User: How can a nanobody grip a patch of helices and loop where charged side chains lie among greasy ones? Burying nonpolar surface is favorable, but any charge buried with it needs a partner. The target is a dynein light chain from Blepharisma stoltei, possibly just one domain of it.

Target: MSRIPFAQLKEEAERLVNRLVDESLAEVPYQEDKVESWCSNIPQSIIRNLHEFNKGFKFCATCVITRKNSSSLHINSTCLWNPSLDGFIVVKWENATMHCIINVFAIAL

Starting nanobody: QVKLQESGGGLVQPGESLTLSCAVSVRISSFLRIGWYRQAPGKQREMVASIILQVTLYYLDSVKGRFTVSRDNTKNTVKLQMNSLKPEDTAIYYCNARGVERLESHKYWGQGTQVTVSS

Backbone model:
């Protein structure tokens, strides 16, 4: 196979995404007037780093940030794609004041 | 090797201003977060002001409106303008930079610069 399934890269991609969120927001308190910017910029950084990491995929990322002590949240995704090559990751991150949930979808070229 | 070097500390009277500068040996745009921490004797180090994701400015509540963090990409420096200084601002101020390069996390600290506001 000349193409590598995303499943082989999943753990490293998960670690990279977690590092990117952590280095951006560790120790940063939730700030209502800033979260829109964070939700825009964090997935941009993730996609750029994933692209440098592996050129064999198209990447899509979403970012959800909620304040701790919010109501419960349920998020689900579904895809119609090639499951032997394509894949996704979910990274759940938190600090003292907020949760950040990143979904990344990888579609083989 | 990445190096961060602070300058601009000193002794001042209440109400006066200081500008701290952090010279960085690599492009500052390569970091996810860069800014300033401070540590007073007997207290935990606290984040004072940071530039997050190149555009978002964070400020500790007690310094909002008095301190301004900024960057100069041409001189490759990050500055902290400190106005209306108070005795409670007395601390060692540290430049800190954080990022991900070659898939790994990197955190860098300067040596610190003392700011003393007389009481």
């Amino acid at each position: 196979m000349s193409r590598i399934p995303f499943a082989q890269l999943k753990e490293e991609a998960e670690r990279l995404v977690n590092r990117l969120v952590d280095e951006s927001l560790a120790e940063v308190p939730y700030q209502e007037d800033k979260v829109e910017s964070w939700c825009s910029n964090i997935p941009q950084s993730i996609i750029r780093n994933l692209h440098e990491f592996n050129k064999g995929f198209k990447f899509c990322a979403t970012c959800v940030i909620t304040r701790k002590n919010s109501s419960s949240l349920h998020i689900n995704s579904t895809c119609l794609w090639n499951p032997s090559l394509d894949g996704f990751i979910v990274v759940k991150w938190e600090n003292a004041t907020m949760h950040c949930i990143i979904n990344v979808f990888a579609i083989a070229l | 090797q990445v190096k961060l070097q602070e300058s601009g500390g000193g002794l001042v009277q209440p109400g006066e201003s200081l500008t701290l500068s952090c010279a960085v040996s690599v492009r500052i745009s390569s970091f996810l977060r860069i800014g300033w921490y401070r540590q007073a004797p007997g207290k935990q180090r606290e984040m004072v002001a940071s530039i997050i994701l190149q555009v978002t400015l964070y400020y500790l509540d007690s310094v909002k409106g008095r301190f301004t963090v900024s960057r100069d990409n041409t001189k490759n420096t990050v500055k902290l303008q400190m106005n209306s200084l108070k005795p409670e601002d007395t601390a060692i101020y540290y430049c800190n930079a954080r990022g991900v390069e070659r898939l790994e996390s990197h955190k860098y600290w300067g040596q610190g610069t003392q700011v003393t506001v007389s009481s």

Model: The structures and binding effects discussed here are all computed, not measured. Each trial is compared with the parent, the best design so far. Numbering runs sequentially along each chain, without an antibody scheme.

User: What does p.Ile52Val do in the binder's CDR2?

Model: It is predicted to bind worse. Ile52 rests against Val28 in the target's loop, whereas valine, a carbon shorter, only grazes Val28 and Ser24. The extra reach probably completes a small hydrophobic contact.

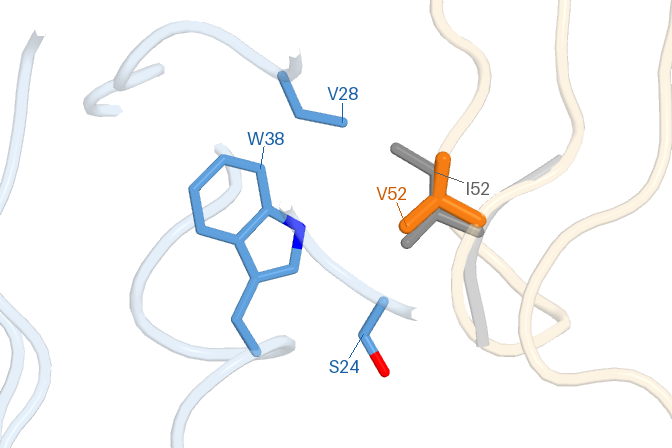
The p.Ile52Val site near target Ser24, Val28 and Trp38, with the old side chain gray, the new one orange and target residues blue. These views use one predicted model apiece and draw its polar contacts as dashes; the text goes by what most predictions agree on, which may be fewer bonds.

User: And p.Arg33Asn, in CDR1?

Model: That comes out behind in the prediction. Arg33 hydrogen bonds to the backbone of target Ser24 and Ala26 and forms a salt bridge with Glu27. Asparagine finds the backbone of Glu23 and Ser24 but cannot replace the charge pairing, and binder Met47 loses contact with target Val28. Arginine's length and charge both seem useful.

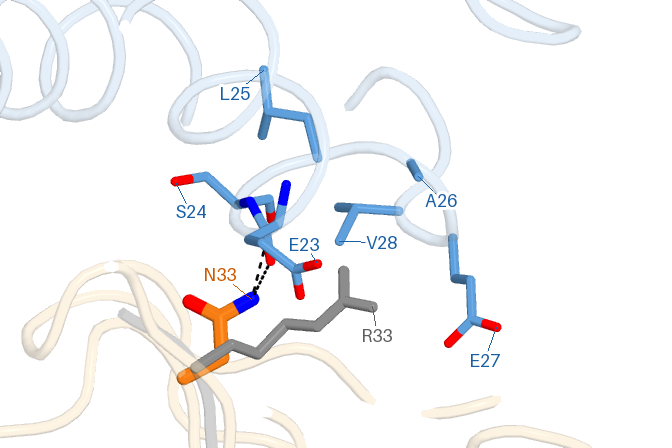
The p.Arg33Asn mutation beside target residues Glu23 through Val28.

User: How does p.Tyr58Ile fare in CDR2?

Model: It is expected to be a much weaker binder. Tyr58 lies against target Pro29, a common pairing of an aromatic face with a proline ring. Isoleucine is nonpolar but lacks that flat face. The variant has no reliable modelled placement, so this explanation is an inference from the parent.

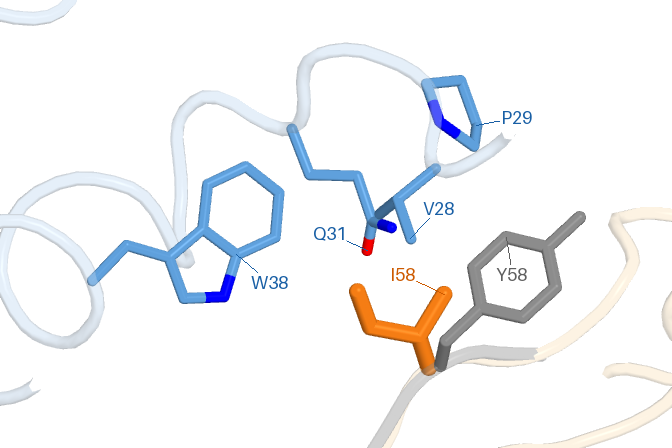
The p.Tyr58Ile variant overlaid on the parent's pose, near target Val28, Pro29, Gln31 and Trp38.

User: What about p.His106Asn, in CDR3?

Model: The prediction puts it far behind. His106 only brushes target Glu23, and the variant cannot be placed with confidence. So faint a contact does not explain the loss, though histidine might help shape CDR3.

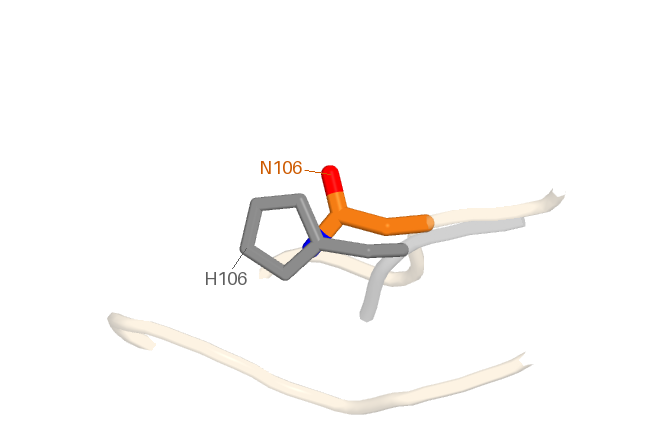
The p.His106Asn site, with no target residue near enough to draw.

User: Also in CDR3, what happens with p.Arg98Lys?

Model: Predicted binding is far worse. Arg98 lies along target Glu23 and forms salt bridges with it and Glu27. The lysine variant's position is uncertain, but charge alone appears insufficient: arginine's broad guanidinium group can donate hydrogen bonds in a geometry that lysine cannot copy.

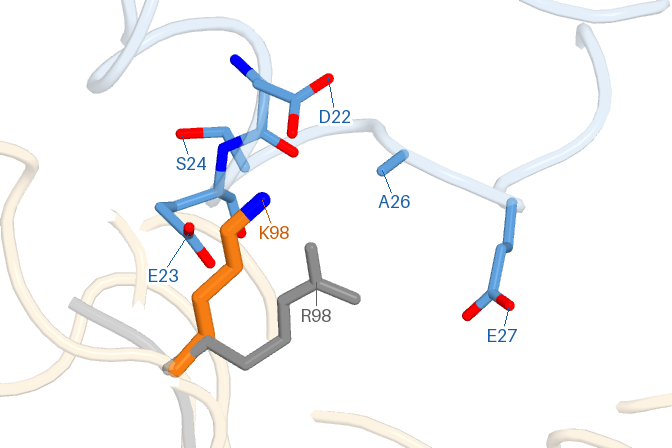
The p.Arg98Lys variant superimposed on the parent's pose, near target Asp22, Glu23 and Glu27.

User: Back in CDR1, what does p.Arg33Trp give?

Model: A much weaker binder is expected, and no dependable pose emerges. Tryptophan is bulky, rigid and neutral, a poor stand-in for arginine's bonds to the target backbone and Glu27. Together with asparagine, it suggests that this spot prefers a long, positive hydrogen-bond donor.

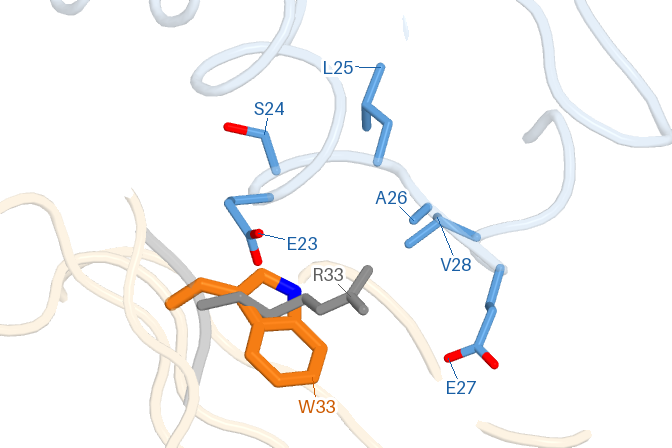
The p.Arg33Trp variant laid over the parent's pose, beside target Glu23 through Val28.

User: How about p.Leu57Tyr, in CDR2?

Model: It comes out ahead in the prediction and becomes the parent. Leu57 skims target Lys34, and tyrosine skims both Lys34 and Gln31, while binder Thr56 loses its hydrogen bond to target Ser37. Tyrosine may suit this polar rim better, but the contacts leave the gain largely unexplained.

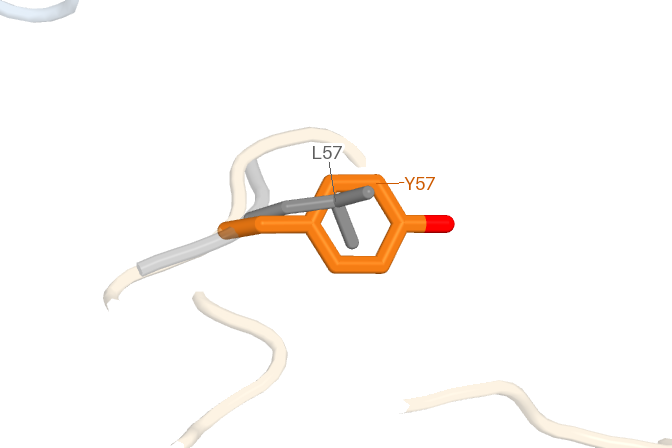
The p.Leu57Tyr site, where no target residue is close enough to appear.

User: On that parent, what does p.Val100Ile do in CDR3?

Model: Predicted binding is about the same, so valine stays. Both side chains sit against target Arg19 and Leu20, and binder Leu32 loses contact with target Glu23. The site seems to tolerate an extra carbon without rewarding it.

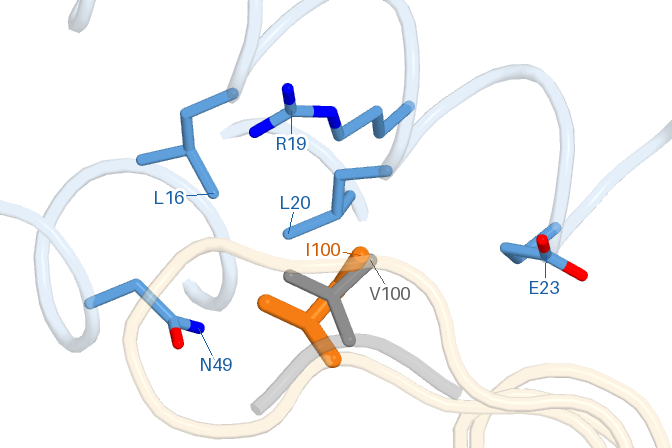
The p.Val100Ile mutation among target Leu16, Arg19, Leu20, Glu23 and Asn49.

User: And p.Ser105Thr, in the same loop?

Model: This one falls far behind in the prediction. Ser105 hydrogen bonds to target Glu23, while threonine presses against Glu23 and Arg19 without making that bond. The salt bridges from binder Glu104 to Arg19 and binder Lys107 to Glu23 also go, although Arg98 regains one with target Glu27. The added methyl group probably disturbs a closely fitted polar network.

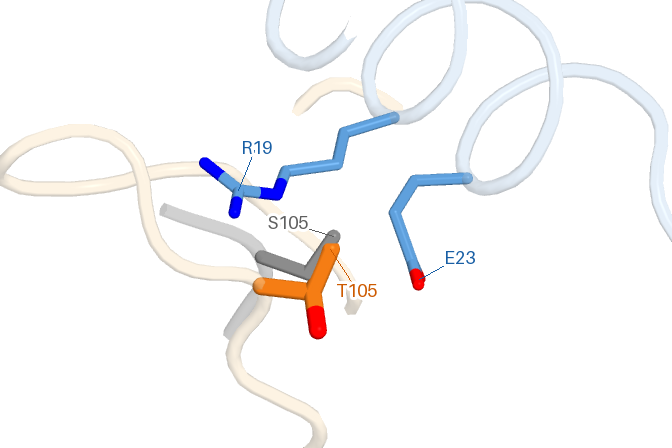
The p.Ser105Thr mutation next to target Arg19 and Glu23.

User: What is the result of p.Val100Gln?

Model: It is predicted to bind much worse. Valine's contacts with target Arg19 and Leu20 give way to no lasting contact for glutamine. The interface shifts too, with binder Leu103 leaving target Phe53 and binder Thr56 losing Lys34 and its bond to Trp38. Since isoleucine is tolerated, the position likely needs a branched, nonpolar side chain.

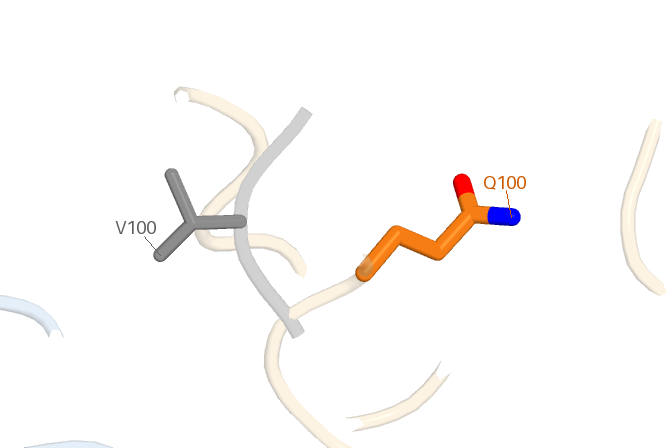
The p.Val100Gln site with the parent laid onto the new pose and no target residue within drawing range.

User: What does p.Leu53Tyr do in CDR2?

Model: The variant is expected to be a far weaker binder. Leu53 nestles among target Ser24, Trp38, Asn41 and Ile42. Tyrosine adds a hydrogen bond to Ser24 and reaches Ser45, but gives up Trp38. The new bond apparently cannot make up for leucine's hydrophobic fit.

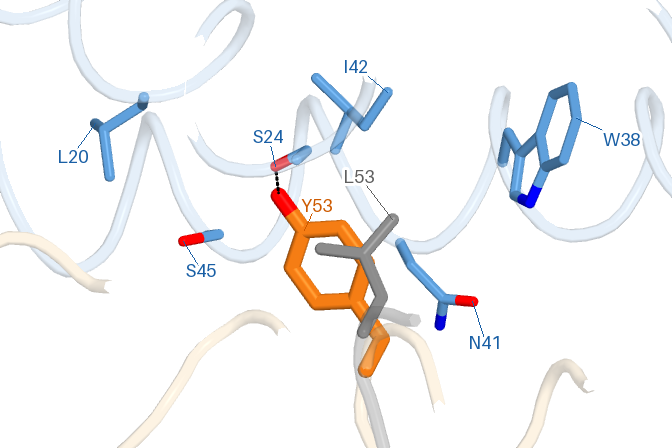
The p.Leu53Tyr mutation among target Leu20, Ser24, Trp38, Asn41, Ile42 and Ser45.

User: And p.Tyr58Asp?

Model: It comes out well behind in the prediction, by a large margin. Aspartate loses tyrosine's contact with target Pro29 and finds no stable substitute. Binder Tyr37 and Met47 both let go of target Glu27, though new backbone hydrogen bonds form elsewhere. With isoleucine also faring badly, the aromatic ring looks important.

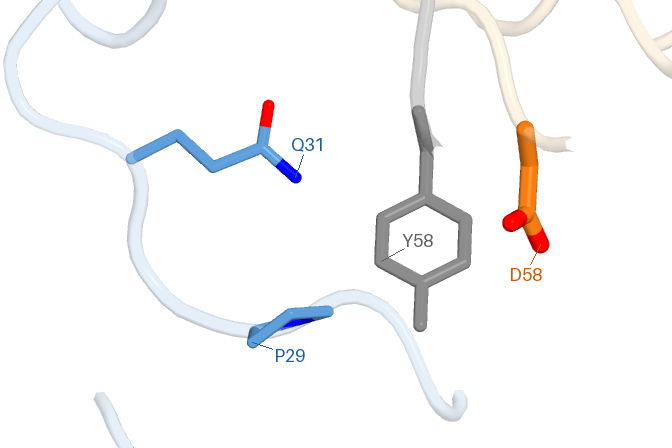
The p.Tyr58Asp mutation near target Pro29 and Gln31.

User: How does p.Glu101Ser fare in CDR3?

Model: It is predicted to bind better and is carried forward alongside Tyr57. Glu101 has no persistent target contact, whereas Ser101 hydrogen bonds through its backbone to target Arg19. Binder Val100 now reaches target Leu16 and binder Arg102 meets Phe53, although Leu32 and Arg33 lose touch with target Glu23 and Val28, respectively. Removing an unpaired charge may let the loop settle along the helix.

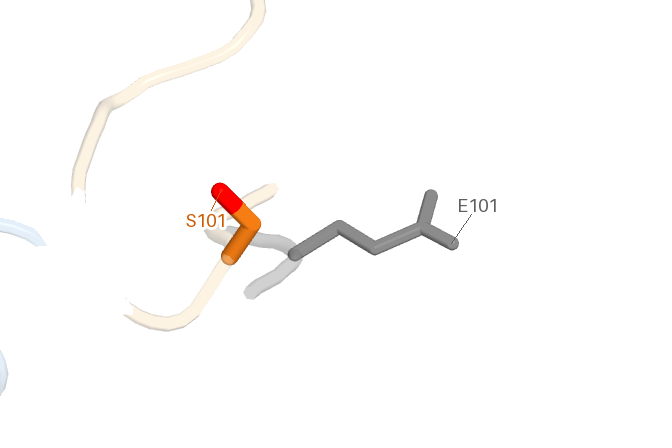
The p.Glu101Ser site, with no target residue close enough to be shown.

User: What happens with p.Val55Phe, in CDR2?

Model: Binding is predicted to be much worse. Like valine, phenylalanine makes only glancing contact with target Ser37 and Asn41, and the distant binder Val100 loses target Leu16. The ring may nudge the whole binder, but the local contacts give no clear reason.

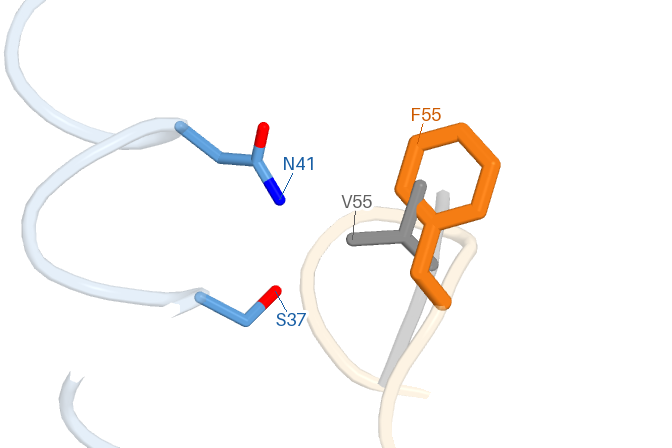
The p.Val55Phe mutation beside target Ser37 and Asn41.

User: And p.Leu32Phe, in CDR1?

Model: The prediction leaves it far behind. Leu32 sits against target Leu20, and phenylalanine keeps that contact while adding Glu23. CDR2 makes some new contacts, but binder Thr56 loses target Lys34 and Trp38, and binder Val100 loses Leu16. The larger ring probably shifts how the loops sit.

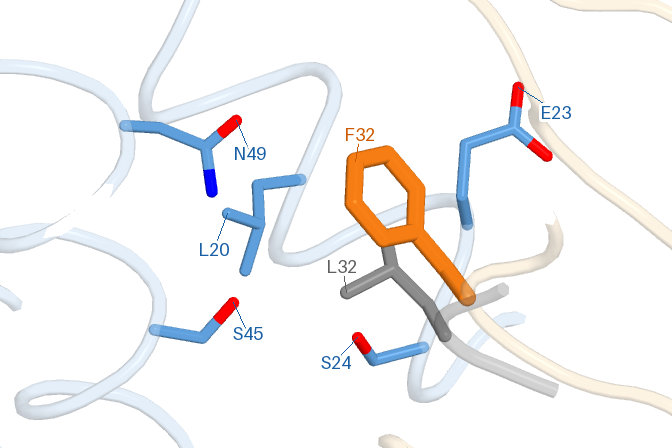
The p.Leu32Phe mutation near target Leu20, Glu23, Ser24, Ser45 and Asn49.

User: What does p.Val55Ala do?

Model: It is expected to be a stronger binder and becomes the parent. Alanine grazes target Ser37 and Asn41 just as valine does, so the contacts do not account for the gain. Given the phenylalanine result, less bulk seems to suit this polar stretch of helix.

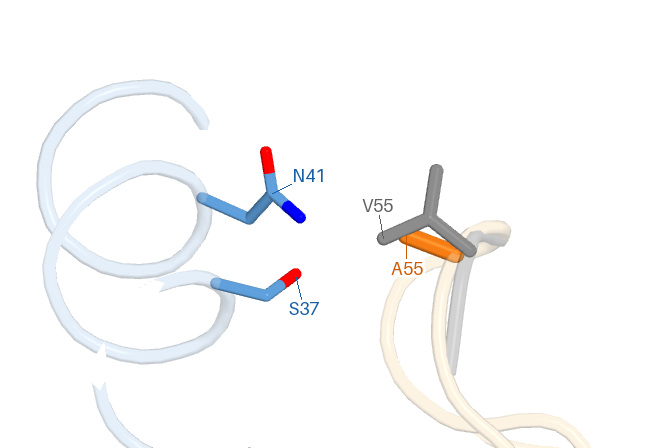
The p.Val55Ala mutation next to target Ser37 and Asn41.

User: Which design is best overall?

Model: The one carrying p.Val55Ala + p.Leu57Tyr + p.Glu101Ser. It is predicted to bind far better than the start, with a confidently modelled interface.

Final nanobody: QVKLQESGGGLVQPGESLTLSCAVSVRISSFLRIGWYRQAPGKQREMVASIILQATYYYLDSVKGRFTVSRDNTKNTVKLQMNSLKPEDTAIYYCNARGVSRLESHKYWGQGTQVTVSS

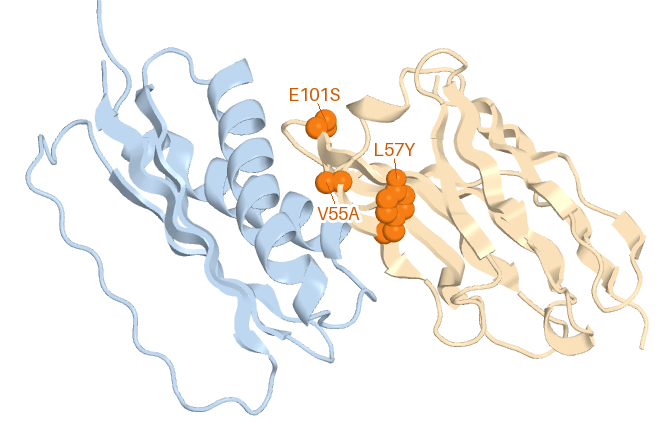
The whole final complex, with the target pale blue, the binder pale orange and the side chains that differ from the start as orange spheres.

User: So what does this target want from a binder?

Model: The predictions favor closely fitted nonpolar side chains beside a polar network. Binder Leu32 covers target Leu20, Ile52 meets Val28 and Trp38, and Leu53 fits against Trp38 and Ile42. Position 58 favors an aromatic ring against target Pro29, and position 100 valine or isoleucine against Arg19 and Leu20.

Target Glu23 is the polar center, held by binder Arg98, Ser105 and Lys107, while binder Arg33 bonds to the backbone of target Ser24 and Ala26. In the final model, binder Tyr37 and Met47 engage target Glu27, Thr56 bonds to Trp38, and Arg102 pairs with Glu12, though these positions are untested.

The gains come at the margins, with alanine at binder position 55, tyrosine at 57 and serine at 101. The predictions argue against aromatic bulk at 32, 33, 53 and 55, a shorter side chain at 52, and glutamine at 100. They also disfavor replacing Arg33 or His106 with asparagine, and even the seemingly mild swaps of lysine at 98 and threonine at 105.